# Designing a minibinder for a bacterial Hsp90 ATPase activator homologue

The target is the bacterial Activator of Hsp90 ATPase homologue 1/2-like C-terminal domain-containing protein.

Target sequence: MADSRFVYVTYIRTTPEKLWQALLDPEFTRQYWGGTWQESEWKPGASWRIMIPDGRVGDSGEILEIEPHRKLVLTWRNEFKPELHSEGHSRLTYELEQHGDSVKLTLIHEMETPGSKLIQAVSTGWPAILSSLKSLLETGESLEQTRRWPQGA

Starting minibinder: MKNKKPSKEAKKIARRIAKDSFKYNGLKAERRDVNIFLLFGMAAVNSGEDINVAGEKAVDKWIVFQGLKLTEEQRQELLKLFIEAIKADQ

All structures and changes in binding described here come from computation, and none has been measured.

## Around target Glu27 and Gln31

Problem: What does A43E, in the binder's helix 2, do to the starting design?

Solution: The mutation is predicted to improve binding. Ala43 has no lasting target contact, whereas the longer glutamate lies against target Glu27 and Arg30, forming a salt bridge with the arginine. The pose also shifts: binder Asn35 and Leu39 gain contacts while Ile36 and Phe37 lose some, so the bridge may be only part of the explanation. This variant becomes the parent sequence.

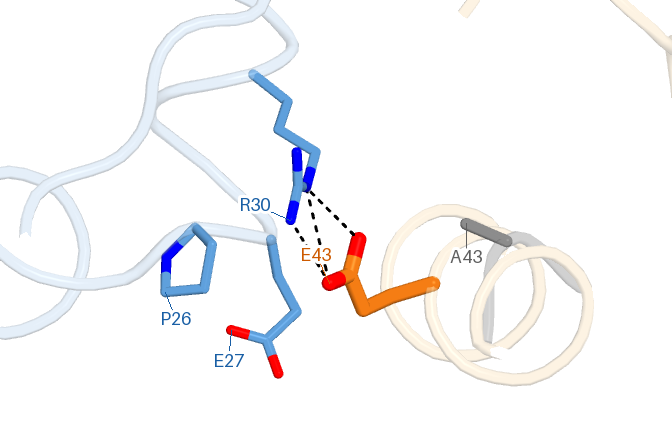
A43E beside target Pro26, Glu27 and Arg30, with the old binder overlaid on the new pose, the old side chain gray, the new one orange and target residues blue. Here and below, any dashes link polar atoms that lie close in one sampled model; the discussion ignores those that don't recur across predictions.

Problem: How does A58Q, in helix 3, compare with that parent sequence?

Solution: It scores above it and is carried forward. Ala58 does not engage the target, but the glutamine amide hydrogen-bonds to target Glu27, whose carboxylate is a good acceptor. The pose moves again, returning binder Ile36 to target Leu136 and binder Phe37 to target Phe28, while the recent contacts of binder Asn35 and Leu39 disappear.

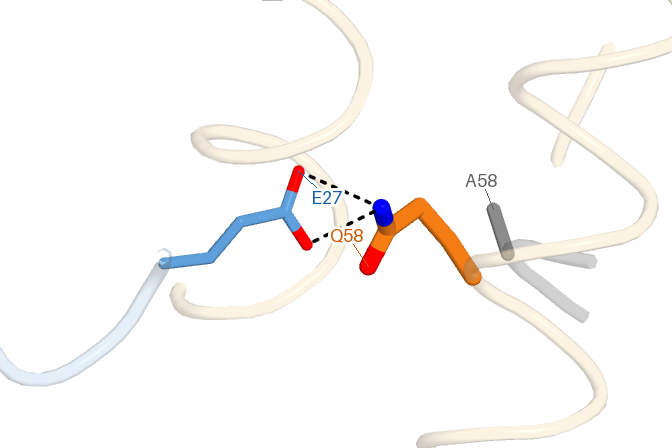
A58Q with target Glu27.

Problem: What is the effect of F40M in helix 2?

Solution: The predicted effect is negative, and Phe40 stays. Its ring rests against target Glu27, Phe28 and Gln31. Methionine misses Gln31, and binder Glu43 loses the hydrogen bond it makes to that residue in the parent sequence. Despite new contacts from binder Met1 and Lys61, a flexible chain seems a poorer fit than a broad ring.

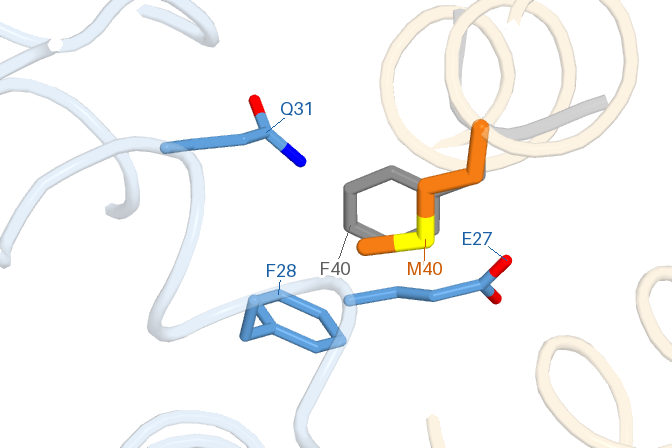
F40M with target Glu27, Phe28 and Gln31.

Problem: How does the design respond to E43Q in helix 2?

Solution: The change is computed to be favorable. By this stage Glu43 hydrogen-bonds to target Gln31 rather than pairing with Arg30, and glutamine keeps that bond. The contacts alone do not explain the gain, though shedding a negative charge near target Glu27 may help. The parent sequence now carries Gln43 and Gln58.

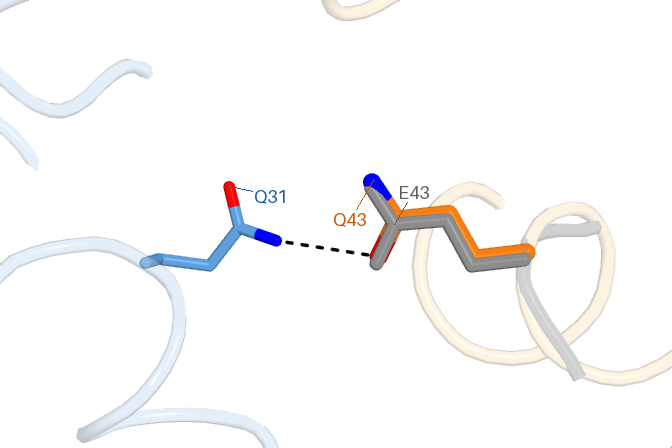
E43Q with target Gln31.

## The binder's helices and N terminus

Problem: What follows from F37L in helix 2?

Solution: It is predicted to impair binding severely and is dropped. Phe37 touches target Phe28, while leucine holds no consistent target contact, and binder Phe65 also loses target Leu137. New salt bridges from binder Lys5 to target Glu141 and binder Lys57 to target Glu27 do not compensate. Leucine probably lacks the reach and flat face needed here.

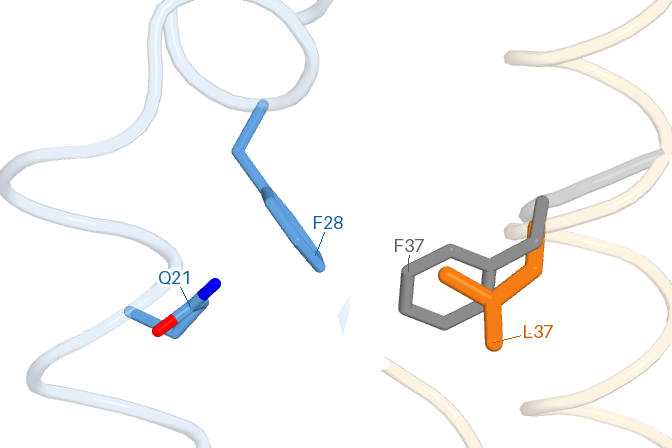
F37L with target Gln21 and Phe28.

Problem: Does M1Q, in the binder's N-terminal loop, change anything?

Solution: The mutation is predicted to be neutral and is not kept. Methionine and glutamine both only graze target Arg148, so exchanging a nonpolar side chain for a polar one seems to matter little at this fringe.

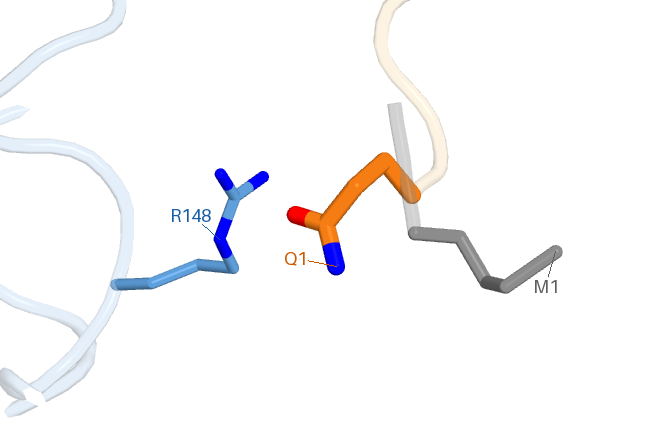
M1Q with target Arg148.

Problem: How does D33N, in helix 2, fare?

Solution: It scores far below the parent sequence, which stands. Asp33 forms a salt bridge with target Lys18. Asparagine has nearly the same shape but no charge, and the variant cannot be placed reliably on the target. That points to the charge as the important feature.

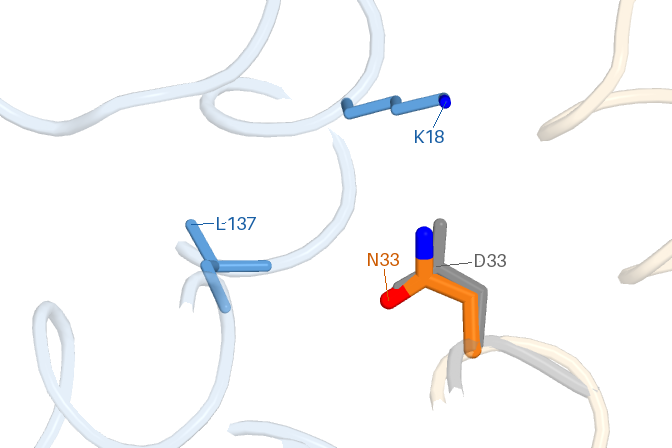
D33N overlaid on the parent's pose, with target Lys18 and Leu137.

Problem: What happens with F65N in helix 3?

Solution: The predicted effect is strongly negative, so Phe65 remains. It nestles among target Lys18, Gln21, Phe28 and Leu137, and its backbone hydrogen-bonds to Gln21. With asparagine, no dependable binding arrangement emerges. A small polar amide presumably cannot cover the nonpolar surface that the ring does.

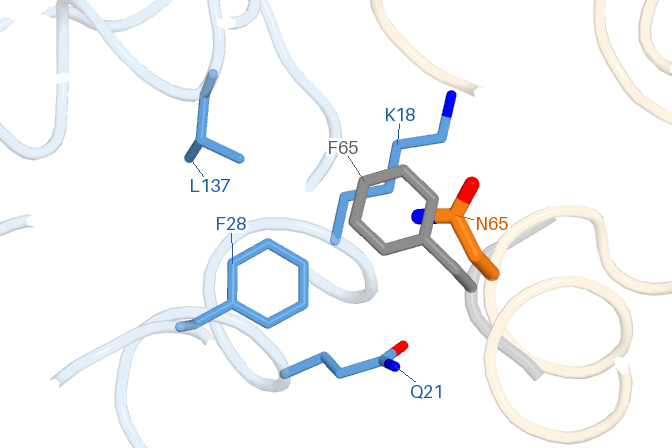
F65N overlaid on the parent's pose, with target Lys18, Gln21, Phe28 and Leu137.

Problem: What does D33E do in helix 2?

Solution: It scores about level with the parent sequence, and Asp33 is retained. Glutamate preserves the salt bridge to target Lys18, although binder Arg32 loses some contact with target Glu138. Set beside D33N, this suggests that charge matters more here than exact length.

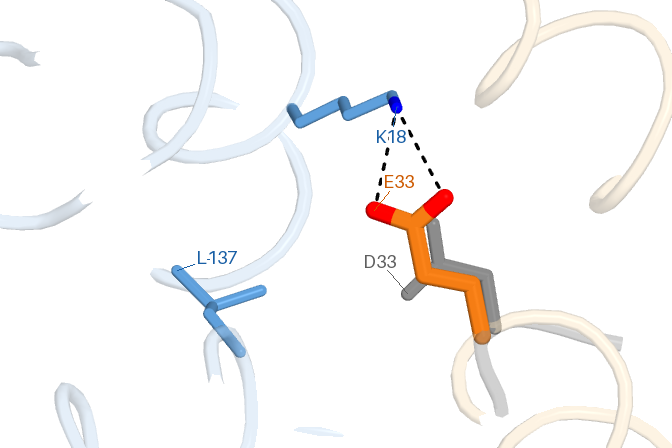
D33E with target Lys18 and Leu137.

## Helix 3 opposite target Asp25 and Glu27

Problem: What is the result of K61R?

Solution: It is computed to be unfavorable and is set aside. Lys61 forms salt bridges with target Asp25 and Glu27. Arginine keeps them, lies against both residues and adds a backbone hydrogen bond to target Gln21, which binder Val64 now touches too. However, binder Gln58 loses its hydrogen bond to target Glu27, perhaps displaced by the larger guanidinium group.

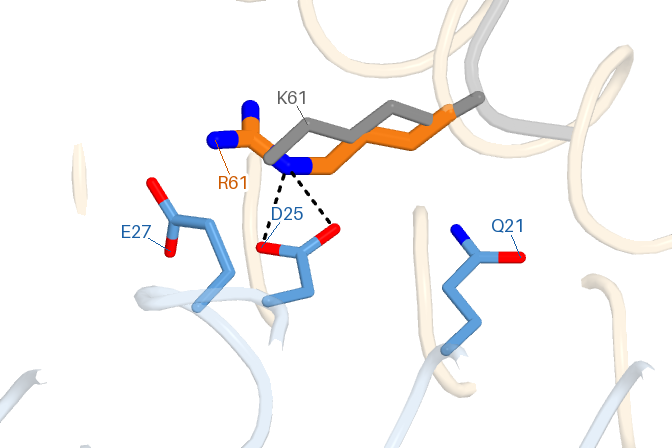
K61R with target Gln21, Asp25 and Glu27.

Problem: How does Q58F compare with the parent sequence?

Solution: It scores well below it and is discarded. Phenylalanine cannot replace the glutamine's hydrogen bond to target Glu27 and finds no stable contact of its own. Elsewhere, binder Ile36 loses target Phe28 and Leu136. Binder Arg32 trades the backbone of target Glu138 for those of Arg13 and Leu137, coming close to the like charge of Arg13.

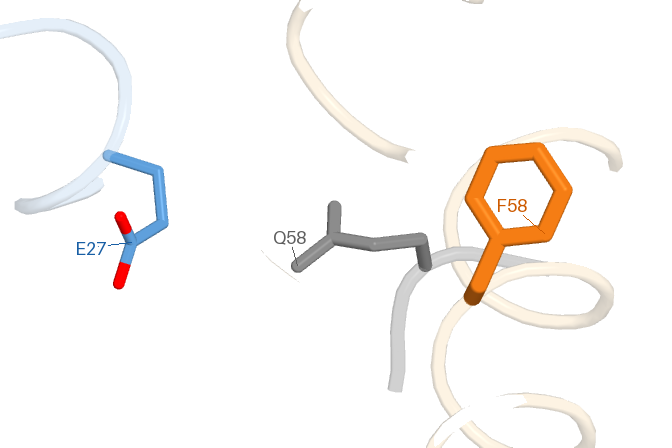
Q58F with target Glu27.

Problem: And what of Q58Y at the same position?

Solution: Tyrosine is predicted to be highly deleterious, so Gln58 stays. Like glutamine, it hydrogen-bonds to target Glu27, and it also leans on that residue, while binder Phe65 loses target Leu137. These contacts hardly account for so large a drop. Since both aromatic variants fare badly, ring bulk may disturb how the binder sits, with or without a hydrogen bond.

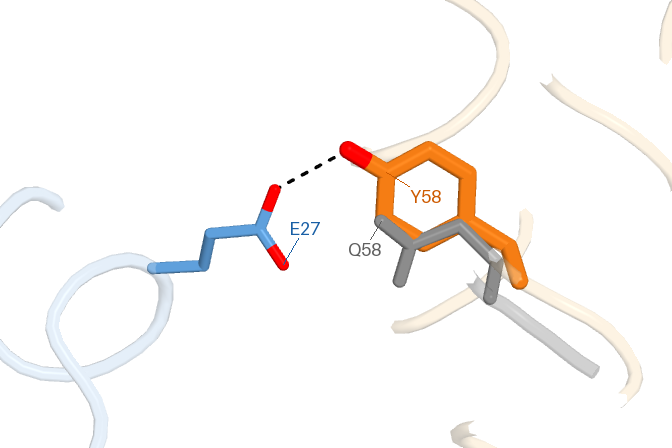
Q58Y with target Glu27.

## Along the face toward target Lys18, Phe28 and Gly140

Problem: What does F40Q do in helix 2?

Solution: It is predicted to impair binding greatly and is not adopted. Where Phe40 spans target Glu27, Phe28 and Gln31, glutamine leaves the binder's placement uncertain. The milder penalty for methionine suggests that nonpolar character does part of the job and the aromatic ring adds to it.

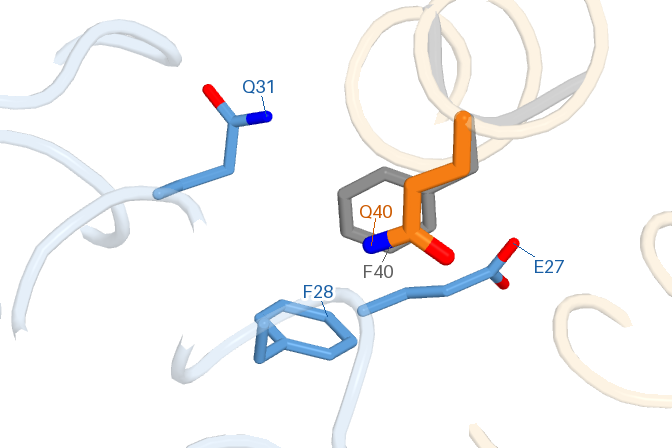
F40Q overlaid on the parent's pose, with target Glu27, Phe28 and Gln31.

Problem: How does R32L, in helix 2, affect the design?

Solution: The variant scores below the parent sequence and is left behind. Arg32 hydrogen-bonds to the backbone of target Glu138 and lies along Glu138 and Thr139. Leucine only brushes those residues and target Gly140, and binder Phe65 loses target Leu137. The end of this target helix appears to suit a long hydrogen-bond donor.

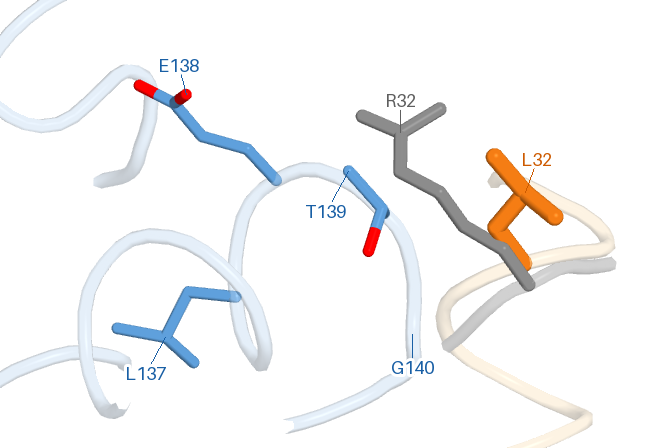
R32L with target Leu137, Glu138, Thr139 and Gly140.

Problem: What comes of L39R in helix 2?

Solution: Predicted binding is essentially unchanged, and Leu39 is kept. Leucine makes only glancing contact with target Gln31. Arginine hydrogen-bonds to Gln31 and to the backbone of target Gly140, and the backbone of binder Met1 gains a bond to target Arg147. The new bonds may merely repay the cost of ordering a long side chain and taking it from water.

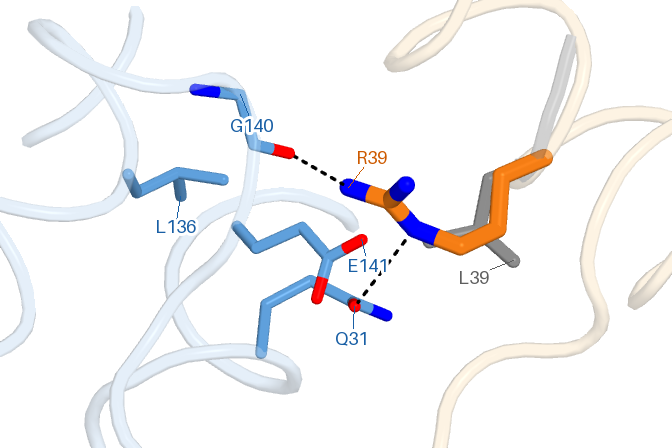
L39R with target Gln31, Leu136, Gly140 and Glu141.

Problem: How does the design take D33V in helix 2?

Solution: The mutation is computed to be very unfavorable and is rejected. Valine cannot form the salt bridge that Asp33 makes with target Lys18, and the complex has no trustworthy pose. Of the residues tried here, only the acidic ones sustain predicted binding.

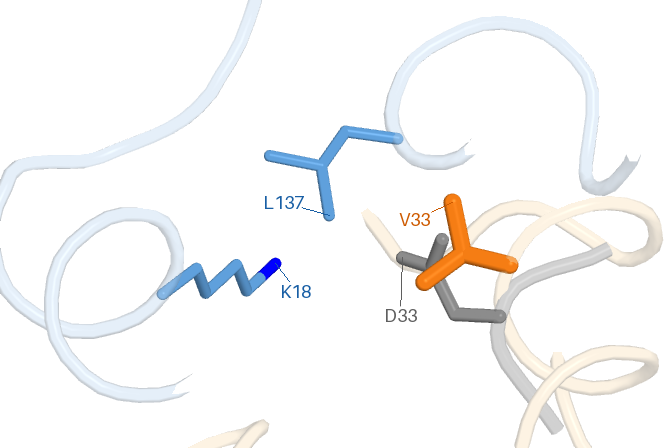
D33V with target Lys18 and Leu137.

Problem: What is the effect of F37N in helix 2?

Solution: It scores far below the parent sequence, so Phe37 stays. Asparagine removes the ring that meets target Phe28, and the binder's position becomes unclear. Because nonpolar leucine also fares badly, the aromatic ring itself is probably what counts.

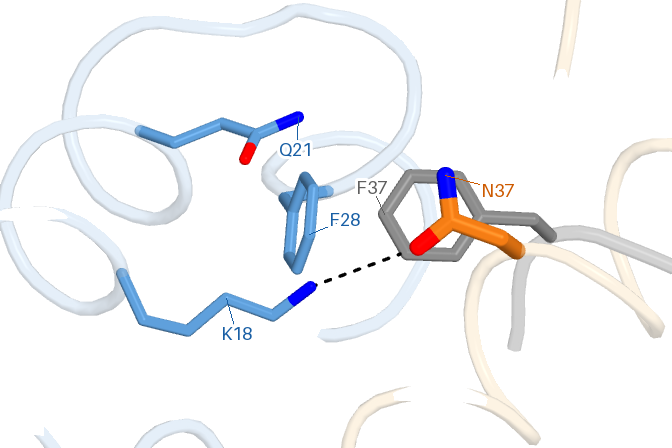
F37N with target Lys18, Gln21 and Phe28.

Problem: What does F65M do in helix 3?

Solution: The predicted effect is sharply negative, and the parent sequence is unchanged. Phe65 fits among target Lys18, Gln21, Phe28 and Leu137, but methionine yields no reliable model of the complex. Taken with F65N, this implies that the site needs the ring's size and shape, beyond simple hydrophobicity.

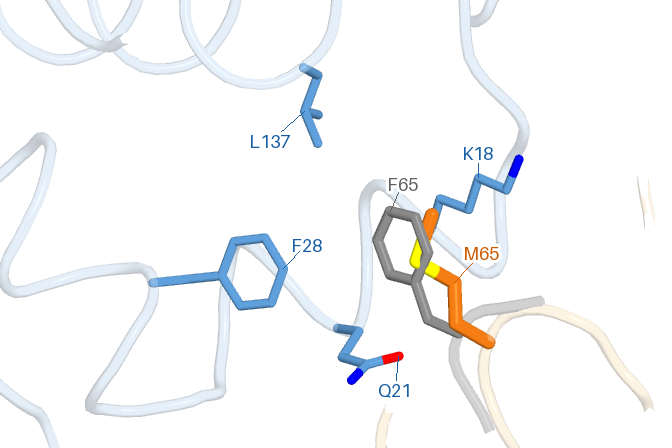
F65M overlaid on the parent's pose, with target Lys18, Gln21, Phe28 and Leu137.

## The interface as a whole

The best design is the one from round 4, which differs from the start by A43Q and A58Q. It is predicted to bind far better than the starting design, and its interface is modelled with confidence.

Final sequence: MKNKKPSKEAKKIARRIAKDSFKYNGLKAERRDVNIFLLFGMQAVNSGEDINVAGEKQVDKWIVFQGLKLTEEQRQELLKLFIEAIKADQ

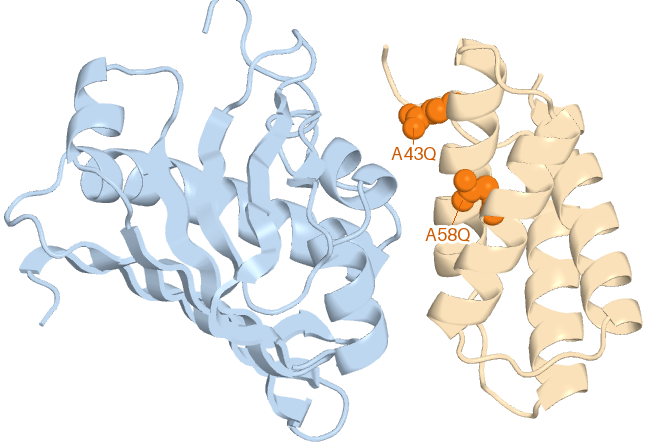
The final complex, with the target pale blue, the binder pale orange and the side chains that differ from the start as orange spheres.

The predictions favor an aromatic core around target Phe28, built from binder Phe37, Phe40 and Phe65. Binder Ile36 adjoins it, touching target Phe28, Leu136 and Gly140, though it is never mutated here.

Around that core they favor specific polar partners. Binder position 33 needs an acid, aspartate or glutamate, for target Lys18. Lysine at 61 suits target Asp25 and Glu27, and arginine at 32 suits the backbone of target Glu138. Glutamines at 43 and 58 supply hydrogen bonds to target Gln31 and Glu27, respectively. Binder positions 1 and 39 tolerate the substitutions tried, without predicted gain.

The predictions argue against replacing the core phenylalanines, even with the nonpolar residues tried, and against removing the charge at 33, placing an aromatic ring at 58, or using leucine at 32 or arginine at 61. Extra contacts alone do not guarantee better predicted binding to this target.